The surface covered by this nanobody lay on a BRCT domain of bovine PAX-interacting protein 1, where helices presented a hydrophobic patch bordered by acidic side chains.

Target sequence: ESCQIFFGITACLSQVSPEDRSALWAMLTFHGGGCQLNLNRKCTHLVVPEPKGEKYECALRRASIKIVTPDWVLDCISEKTRKDEALYHP

Starting nanobody: EVQLVESGGGLVQPGRSLTLSCAASGFTVSKSLMGWYRQAPGKQRELVALIFKKATSYADSVKGRFTISRDNAKNSIYLQMNSLRPEDTALYYCAKVDDDDGTSYLPEPDYWGQGTQVTVSS

Folding the sequences together gives this model.
Amino acid sequence: ESCQIFFGITACLSQVSPEDRSALWAMLTFHGGGCQLNLNRKCTHLVVPEPKGEKYECALRRASIKIVTPDWVLDCISEKTRKDEALYHP
Amino acid sequence: EVQLVESGGGLVQPGRSLTLSCAASGFTVSKSLMGWYRQAPGKQRELVALIFKKATSYADSVKGRFTISRDNAKNSIYLQMNSLRPEDTALYYCAKVDDDDGTSYLPEPDYWGQGTQVTVSS
């Protein structure tokens, strides 16, 4: 239950509703992560509900970025541990 | 319009329990990031607990003692406060957390209630 679940993570949120974006942003930052709307070299994760769009395609070309659905964020918090990103690929 | 009405505060002895309730209208609680905040005299408002869908989060000072929950049918959230301490004395606020960048956790004034006072004293 440490607030540091997302330490070292910088997440880019894509294709989420304004309300879900605000909620995910707050939950990520509350638990030690960074969050932004732009996909750039600072990002470690792209949070995207569907496997489509310019950010998704860009992230596919970058081995350094892990691509996850929003459920990854929620499950990490609910289970109080960082879940394997490979299980949450859209 | 968003309205939030807190209730359940009171004077209790240390070690006792209290349940706060928050009835919401103007939006759907089950689809929103909701939180409990508190403000002790002379201090800034601080986040106590958050709930969004299946995820709940707690400030370190209340972990293991407080539980946030939601009743979707009543469009309400609750804060179960166990093992209360004098330092939990504060005005407690319910809020819809709708923050543009998610960094402040502090809602706009229109998204929080009037508060309910909790006083923990022998």

Residues were numbered sequentially along each chain, not by an antibody scheme. All structures and effects of sequence changes came from computational prediction rather than measurement.

The patch comprised target Ala23, Met27, Phe30, Leu74 and Ile77. The nanobody's CDR2 loop stretched across it, while CDR3 reached target Ser22 and Phe30. This starting design served as the first lead.

With Lys54Arg, Asp101Pro and Ser104Val, the binder was predicted to hold the target less firmly. Arginine kept the salt bridge to target Asp75 and added one to Asp71, and the proline met target Ala26. However, hydrogen bonds to target Glu1 and Ser22 disappeared, perhaps outweighing those gains.

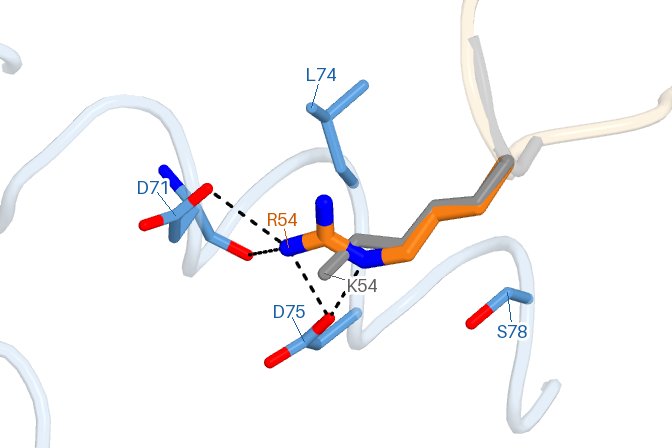
Lys54Arg beside target Asp71 and Asp75, with the old side chain gray, the new one orange and target residues blue. Only one of the repeated predictions is pictured each time, with dashes for its possible hydrogen bonds; the text follows the consensus of the predictions, so the two can differ.

For Asp101Pro, Gly102Asp and Ser104Val, predicted binding went down sharply, and no reliable pose emerged. The original residues, all in CDR3, had at most grazed the target, so the cause may have been loop shape: adding proline and removing glycine both restrict the backbone.

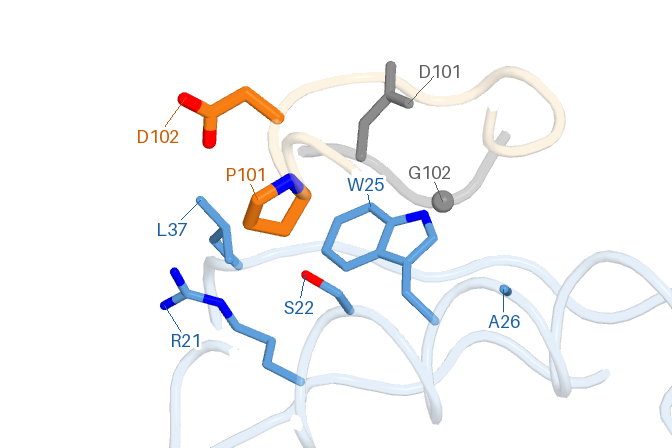
Asp101Pro and Gly102Asp near target Ser22, Trp25 and Ala26.

Under Ser32Val, Ala59Ser and Asp99Thr, the computed affinity moved upward. Binder position 99 lost its backbone hydrogen bond to target Ser22, and none of the new side chains made a substantial contact. Target Met27 now met binder Phe52 and Ala55 instead of Leu50, suggesting an indirect improvement in how CDR2 sat. This variant became the current lead.

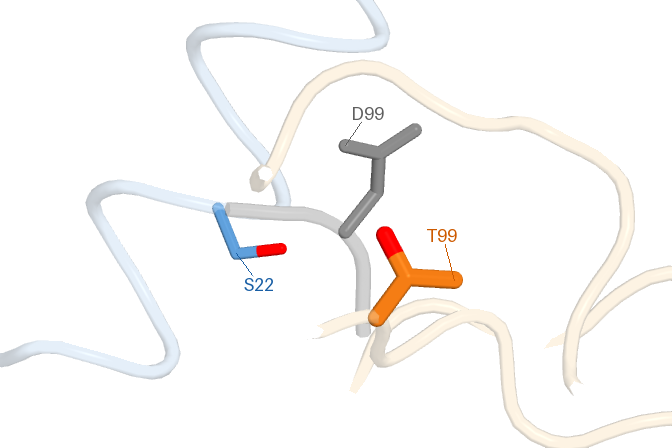
Asp99Thr beside target Ser22.

With Ser57Gly, Asp98Ser and Thr99Asp, the modelled binder held the target less firmly. In CDR2, Ser57 had rested against target Phe30 and hydrogen-bonded to His31, whereas glycine only skimmed them. The backbone of binder Thr56 took over bonding to His31, but binder Leu50 and Tyr105 lost their packing against Phe30, a plausible cost.

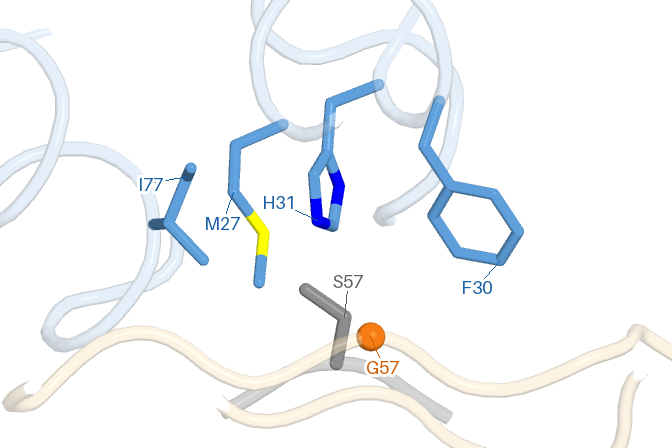
Ser57Gly beside target Phe30 and His31.

After Leu33Pro, Ala55Asp and Tyr58Phe, expected binding fell steeply, leaving no dependable pose. Leu33 in CDR1 had covered target Ala23 and Met27, and binder Ala55 had nestled among target Met27, Leu74 and Ile77. Burying a charge there would be costly, though the proline could also have distorted the backbone.

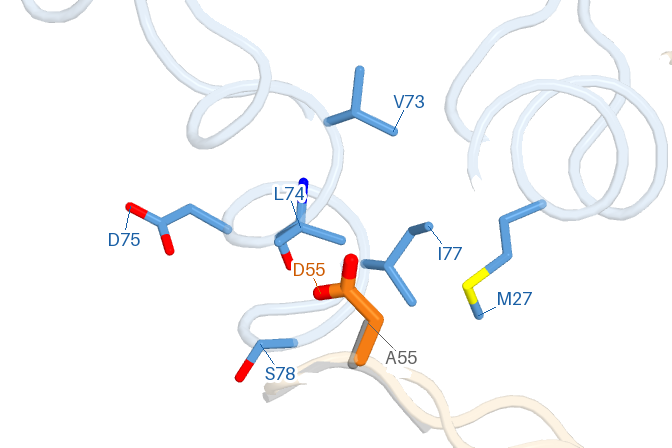
Ala55Asp overlaid on the earlier pose, among target Met27, Leu74 and Ile77.

Under Phe52Met, Lys53His and Tyr58Ile, all in CDR2, predicted affinity dropped far and the binder's placement became uncertain. Phe52 had spanned target Asp20, Ala23, Met27 and Leu74, while Lys53 paired with Asp20. Methionine lacks the flat ring and histidine is mostly uncharged, so both interactions may have suffered.

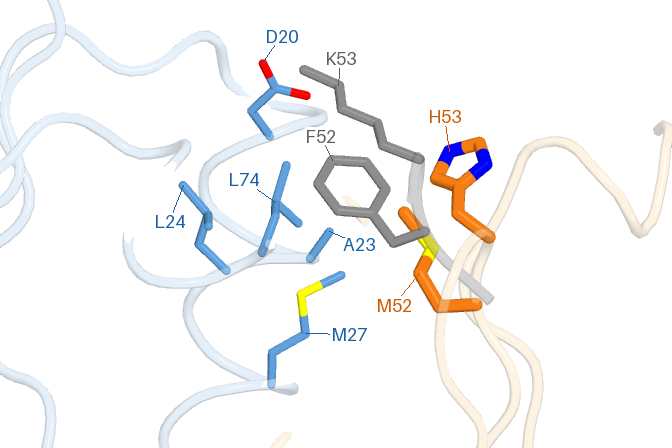
Phe52Met and Lys53His near target Asp20, Met27 and Leu74.

With Leu33Gln, Phe52His and Ser57Tyr, the binder was predicted to hold far less firmly, and it found no convincing pose. The first two changes put polar groups where hydrophobic side chains had covered target Ala23 and Met27, a surface that probably offered those groups little compensation for shedding their water.

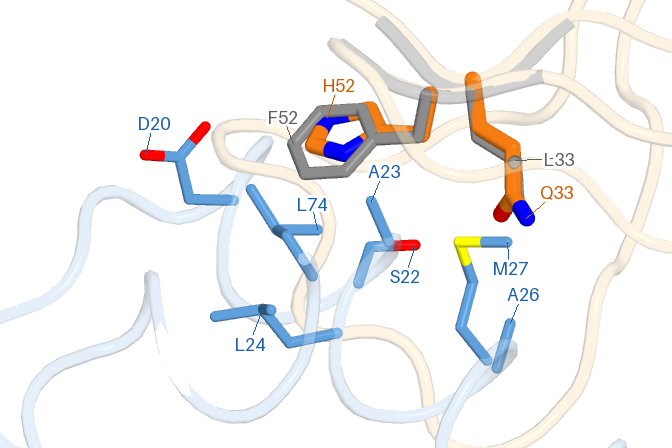
Phe52His and Leu33Gln overlaid on the earlier pose, near target Ala23 and Met27.

For Lys31Tyr, Phe52Val and Ala55Leu, computed binding went down greatly, again without a trustworthy pose. Lys31 in CDR1 had only brushed target Glu19 and Asp20. Because the other changes preserved hydrophobicity, shape was a likely issue: valine may have underfilled the ring's space while leucine crowded alanine's.

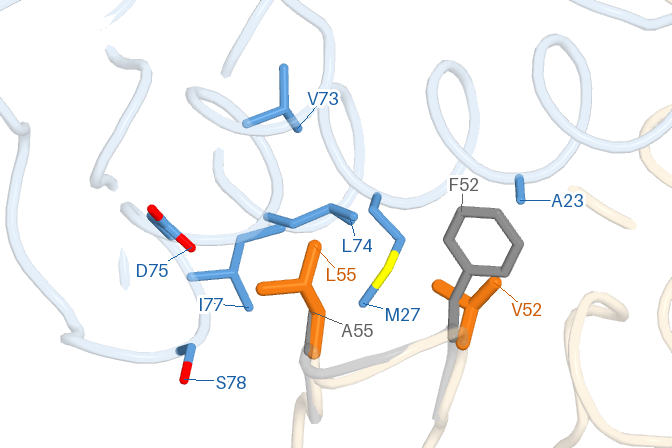
Phe52Val and Ala55Leu overlaid on the earlier pose, near target Met27, Leu74 and Ile77.

Under Ser57Gly, Gly102Asp and Tyr105Gly, modelled affinity moved downward. The new glycines removed side chains that had leaned on target Phe30, and the aspartate found no steady partner. Binder Thr56 again bonded to target His31, but CDR3 gained nothing evident in exchange for its tyrosine.

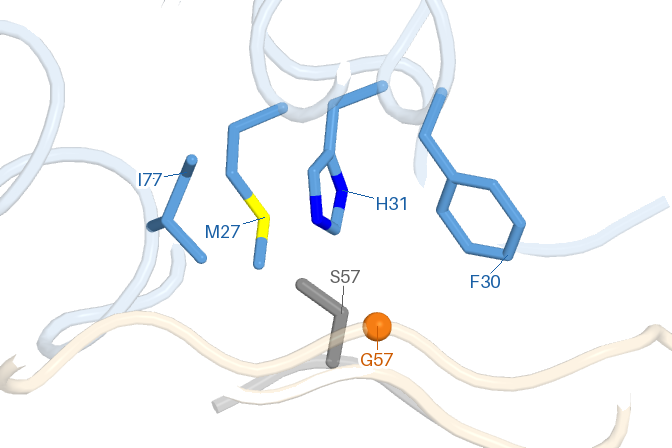
Ser57Gly with target Met27, Phe30, His31 and Ile77.

With Lys54Gln, Ser59Asn and Gly102Asp, the predicted hold was weaker. In the current lead, Lys54 formed salt bridges with target Asp71 and Asp75. Neutral glutamine offered hydrogen bonds to target Asp75 and Ser78 instead, probably a poorer match for this acidic edge. Binder Asp102 engaged target Trp25, but packing around target Phe30 thinned.

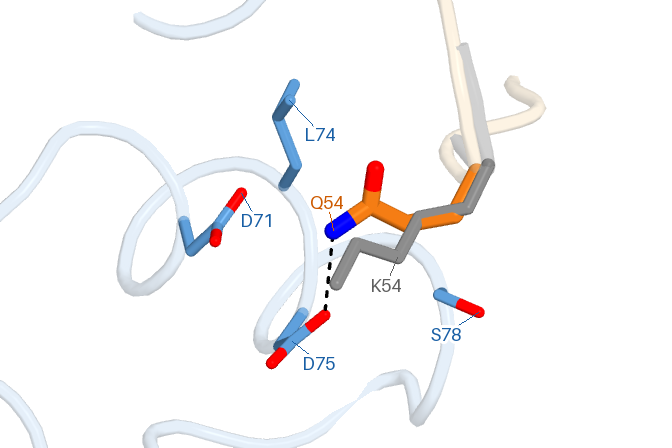
Lys54Gln beside target Asp71, Asp75 and Ser78.

After Ser57Tyr, Val97Leu and Thr103Tyr, expected binding stayed about level, and the current lead was retained. Binder Tyr57 lay against target Phe30 and His31, with the backbone of binder Thr56 replacing serine's hydrogen bond. The two CDR3 changes made little contact. Reduced packing elsewhere on target Met27 and Phe30 may have offset any benefit from the ring.

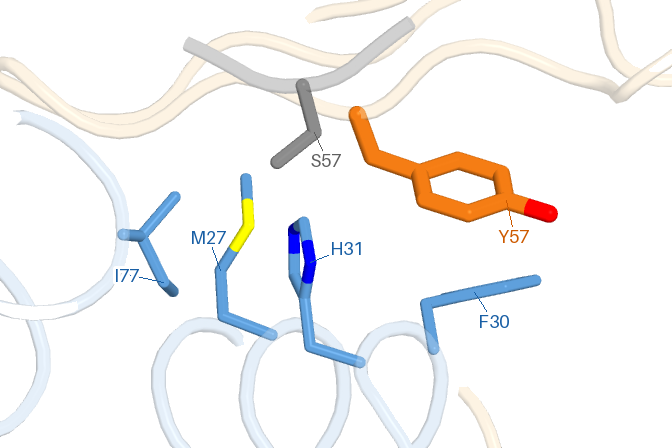
Ser57Tyr beside target Phe30 and His31.

Under Ser59Phe, Gly102Thr and Tyr105Met, computed affinity declined. Methionine merely grazed target Thr29 where tyrosine had pressed against Phe30, and the other new residues added no firm contact. Binder Leu50 also came away from Phe30, so poorer coverage of that ring was a possible cause.

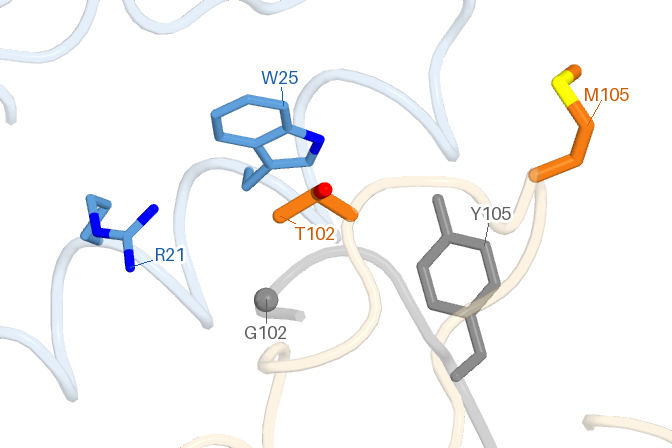
Tyr105Met and Gly102Thr near target Arg21 and Trp25, with the old binder overlaid on the new pose.

With Phe52Thr, Tyr58Asp and Ser59Asp, the modelled grip was far weaker, and no pose could be trusted. Threonine was probably too small and polar to replace the ring between target Ala23 and Leu74. The aspartates also brought negative charge to positions bordering target Phe30.

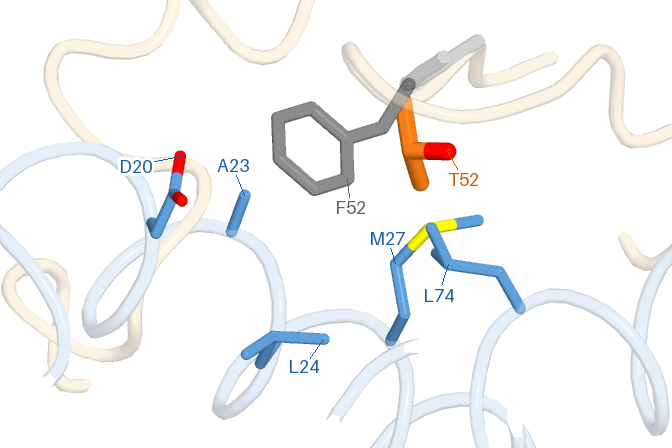
Phe52Thr overlaid on the earlier pose, among target Ala23, Met27 and Leu74.

For Lys53His, Thr56Ile and Ser57Trp, all in CDR2, predicted binding went far down, with no reliable pose. Binder Thr56 had only skimmed target Ile77. Histidine probably could not sustain the salt bridge to target Asp20, and tryptophan may have been too bulky beside target Phe30 and His31, where the smaller tyrosine had been able to fit.

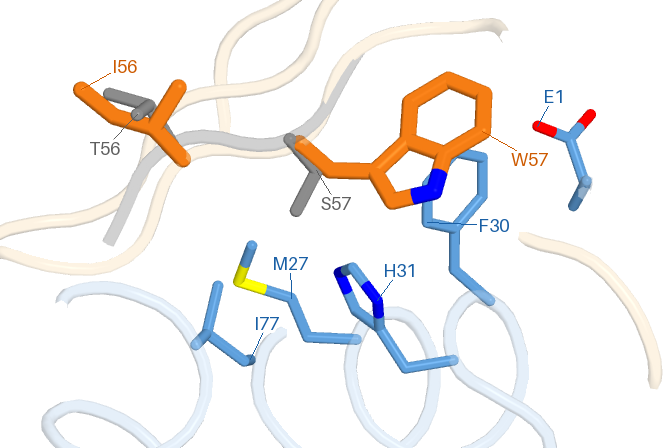
Ser57Trp and Thr56Ile overlaid on the earlier pose, near target Phe30, His31 and Ile77.

Under Asp98Ser, Ser104Val and Tyr105Gly, predicted affinity moved upward. CDR3 gave up target Phe30, but two previously idle positions engaged: Ser98 met target Ser22 and Ala23, and Val104 lay against target Arg21 and Trp25. Binder Thr99 and Thr103 also gained hydrogen bonds to Ser22. Each change had appeared in a losing variant, so the benefit seemed to depend on context, perhaps with glycine letting the loop resettle. This variant became the current lead.

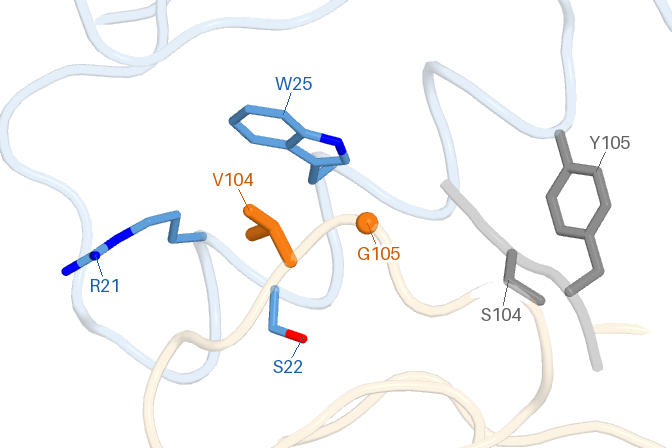
Tyr105Gly and Ser104Val near target Arg21, Ser22 and Trp25, with the old binder overlaid on the new pose.

With Ser59Ala, Thr99Asp and Asp101Pro, the binder was expected to hold far less firmly. Threonine's side-chain hydrogen bond to target Ser22 vanished, and aspartate sat near target Glu19, where repulsion was likely. Although the proline reached target Trp25, the pose shifted and binder Leu50 left target Phe30.

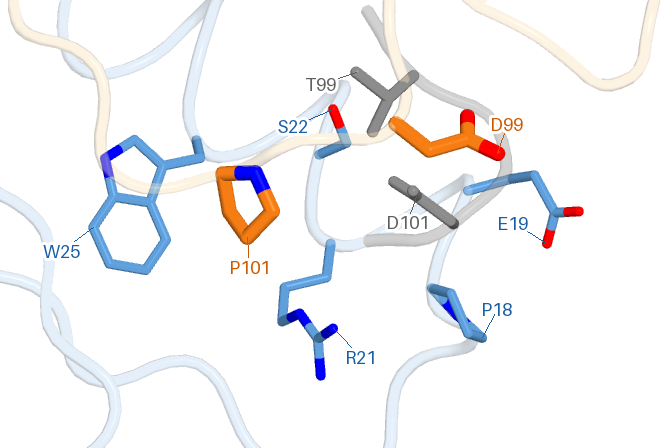
Thr99Asp and Asp101Pro near target Glu19, Ser22 and Trp25.

After Val32Ser, Ser57Gly and Gly102Asp, computed binding went down sharply. None of the replaced residues had made firm contact, pointing to an indirect effect. Binder Ser32 gained a hydrogen bond to target Glu19, but the pose moved, separating binder Leu33, Leu50 and Lys54 from target Met27, Phe30 and Asp71, respectively.

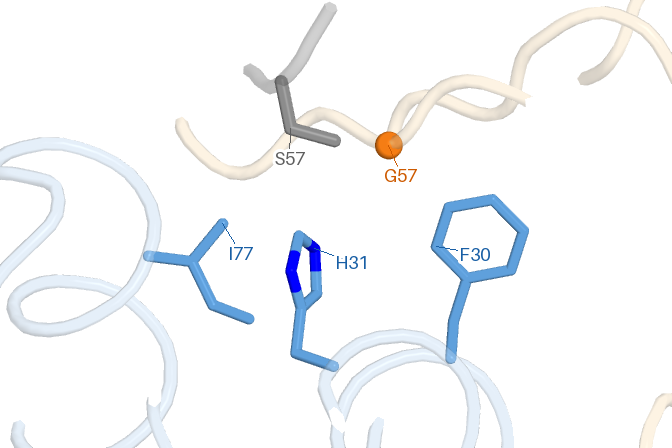
Ser57Gly near target Phe30, His31 and Ile77.

The best design overall carried Ser32Val, Ala59Ser, Asp98Ser, Asp99Thr, Ser104Val and Tyr105Gly. It had a confidently modelled interface and was predicted to bind far better than the start.

Final sequence: EVQLVESGGGLVQPGRSLTLSCAASGFTVSKVLMGWYRQAPGKQRELVALIFKKATSYSDSVKGRFTISRDNAKNSIYLQMNSLRPEDTALYYCAKVSTDDGTVGLPEPDYWGQGTQVTVSS

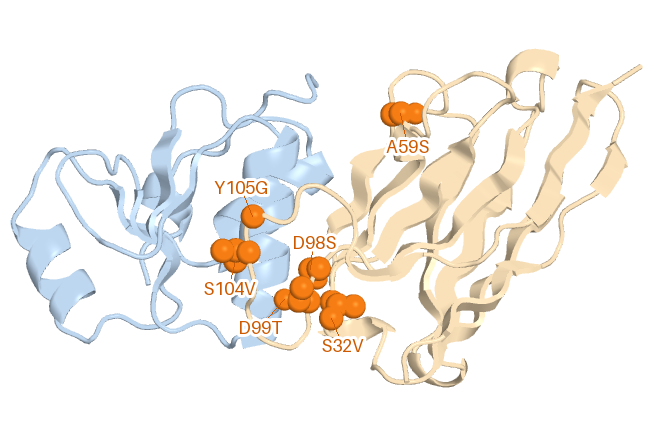
The final complex, with the target pale blue, the binder pale orange and side chains that differ from the start as orange spheres.

The predictions favored a hydrophobic core on the binder: aromatic Phe52 over target Ala23, Met27 and Leu74, small Ala55 beside target Ile77, Leu33 on target Met27, and Leu47 and Leu50 on target Phe30. At the rim, they favored positive charge, with binder Lys53 facing target Asp20 and Lys54 facing target Asp71 and Asp75. In CDR3, they preferred small, neutral Ser98 and Thr99 at target Ser22, and nonpolar Val104, followed by glycine, against target Arg21 and Trp25.

They disfavored variants that replaced binder Phe52, Leu33, Ala55 or either of those lysines, or that introduced glycine at 57, aspartate at 99 or 102, or proline at 101. Because changes always came in groups, these preferences were inferences from recurring patterns and contacts rather than isolated effects.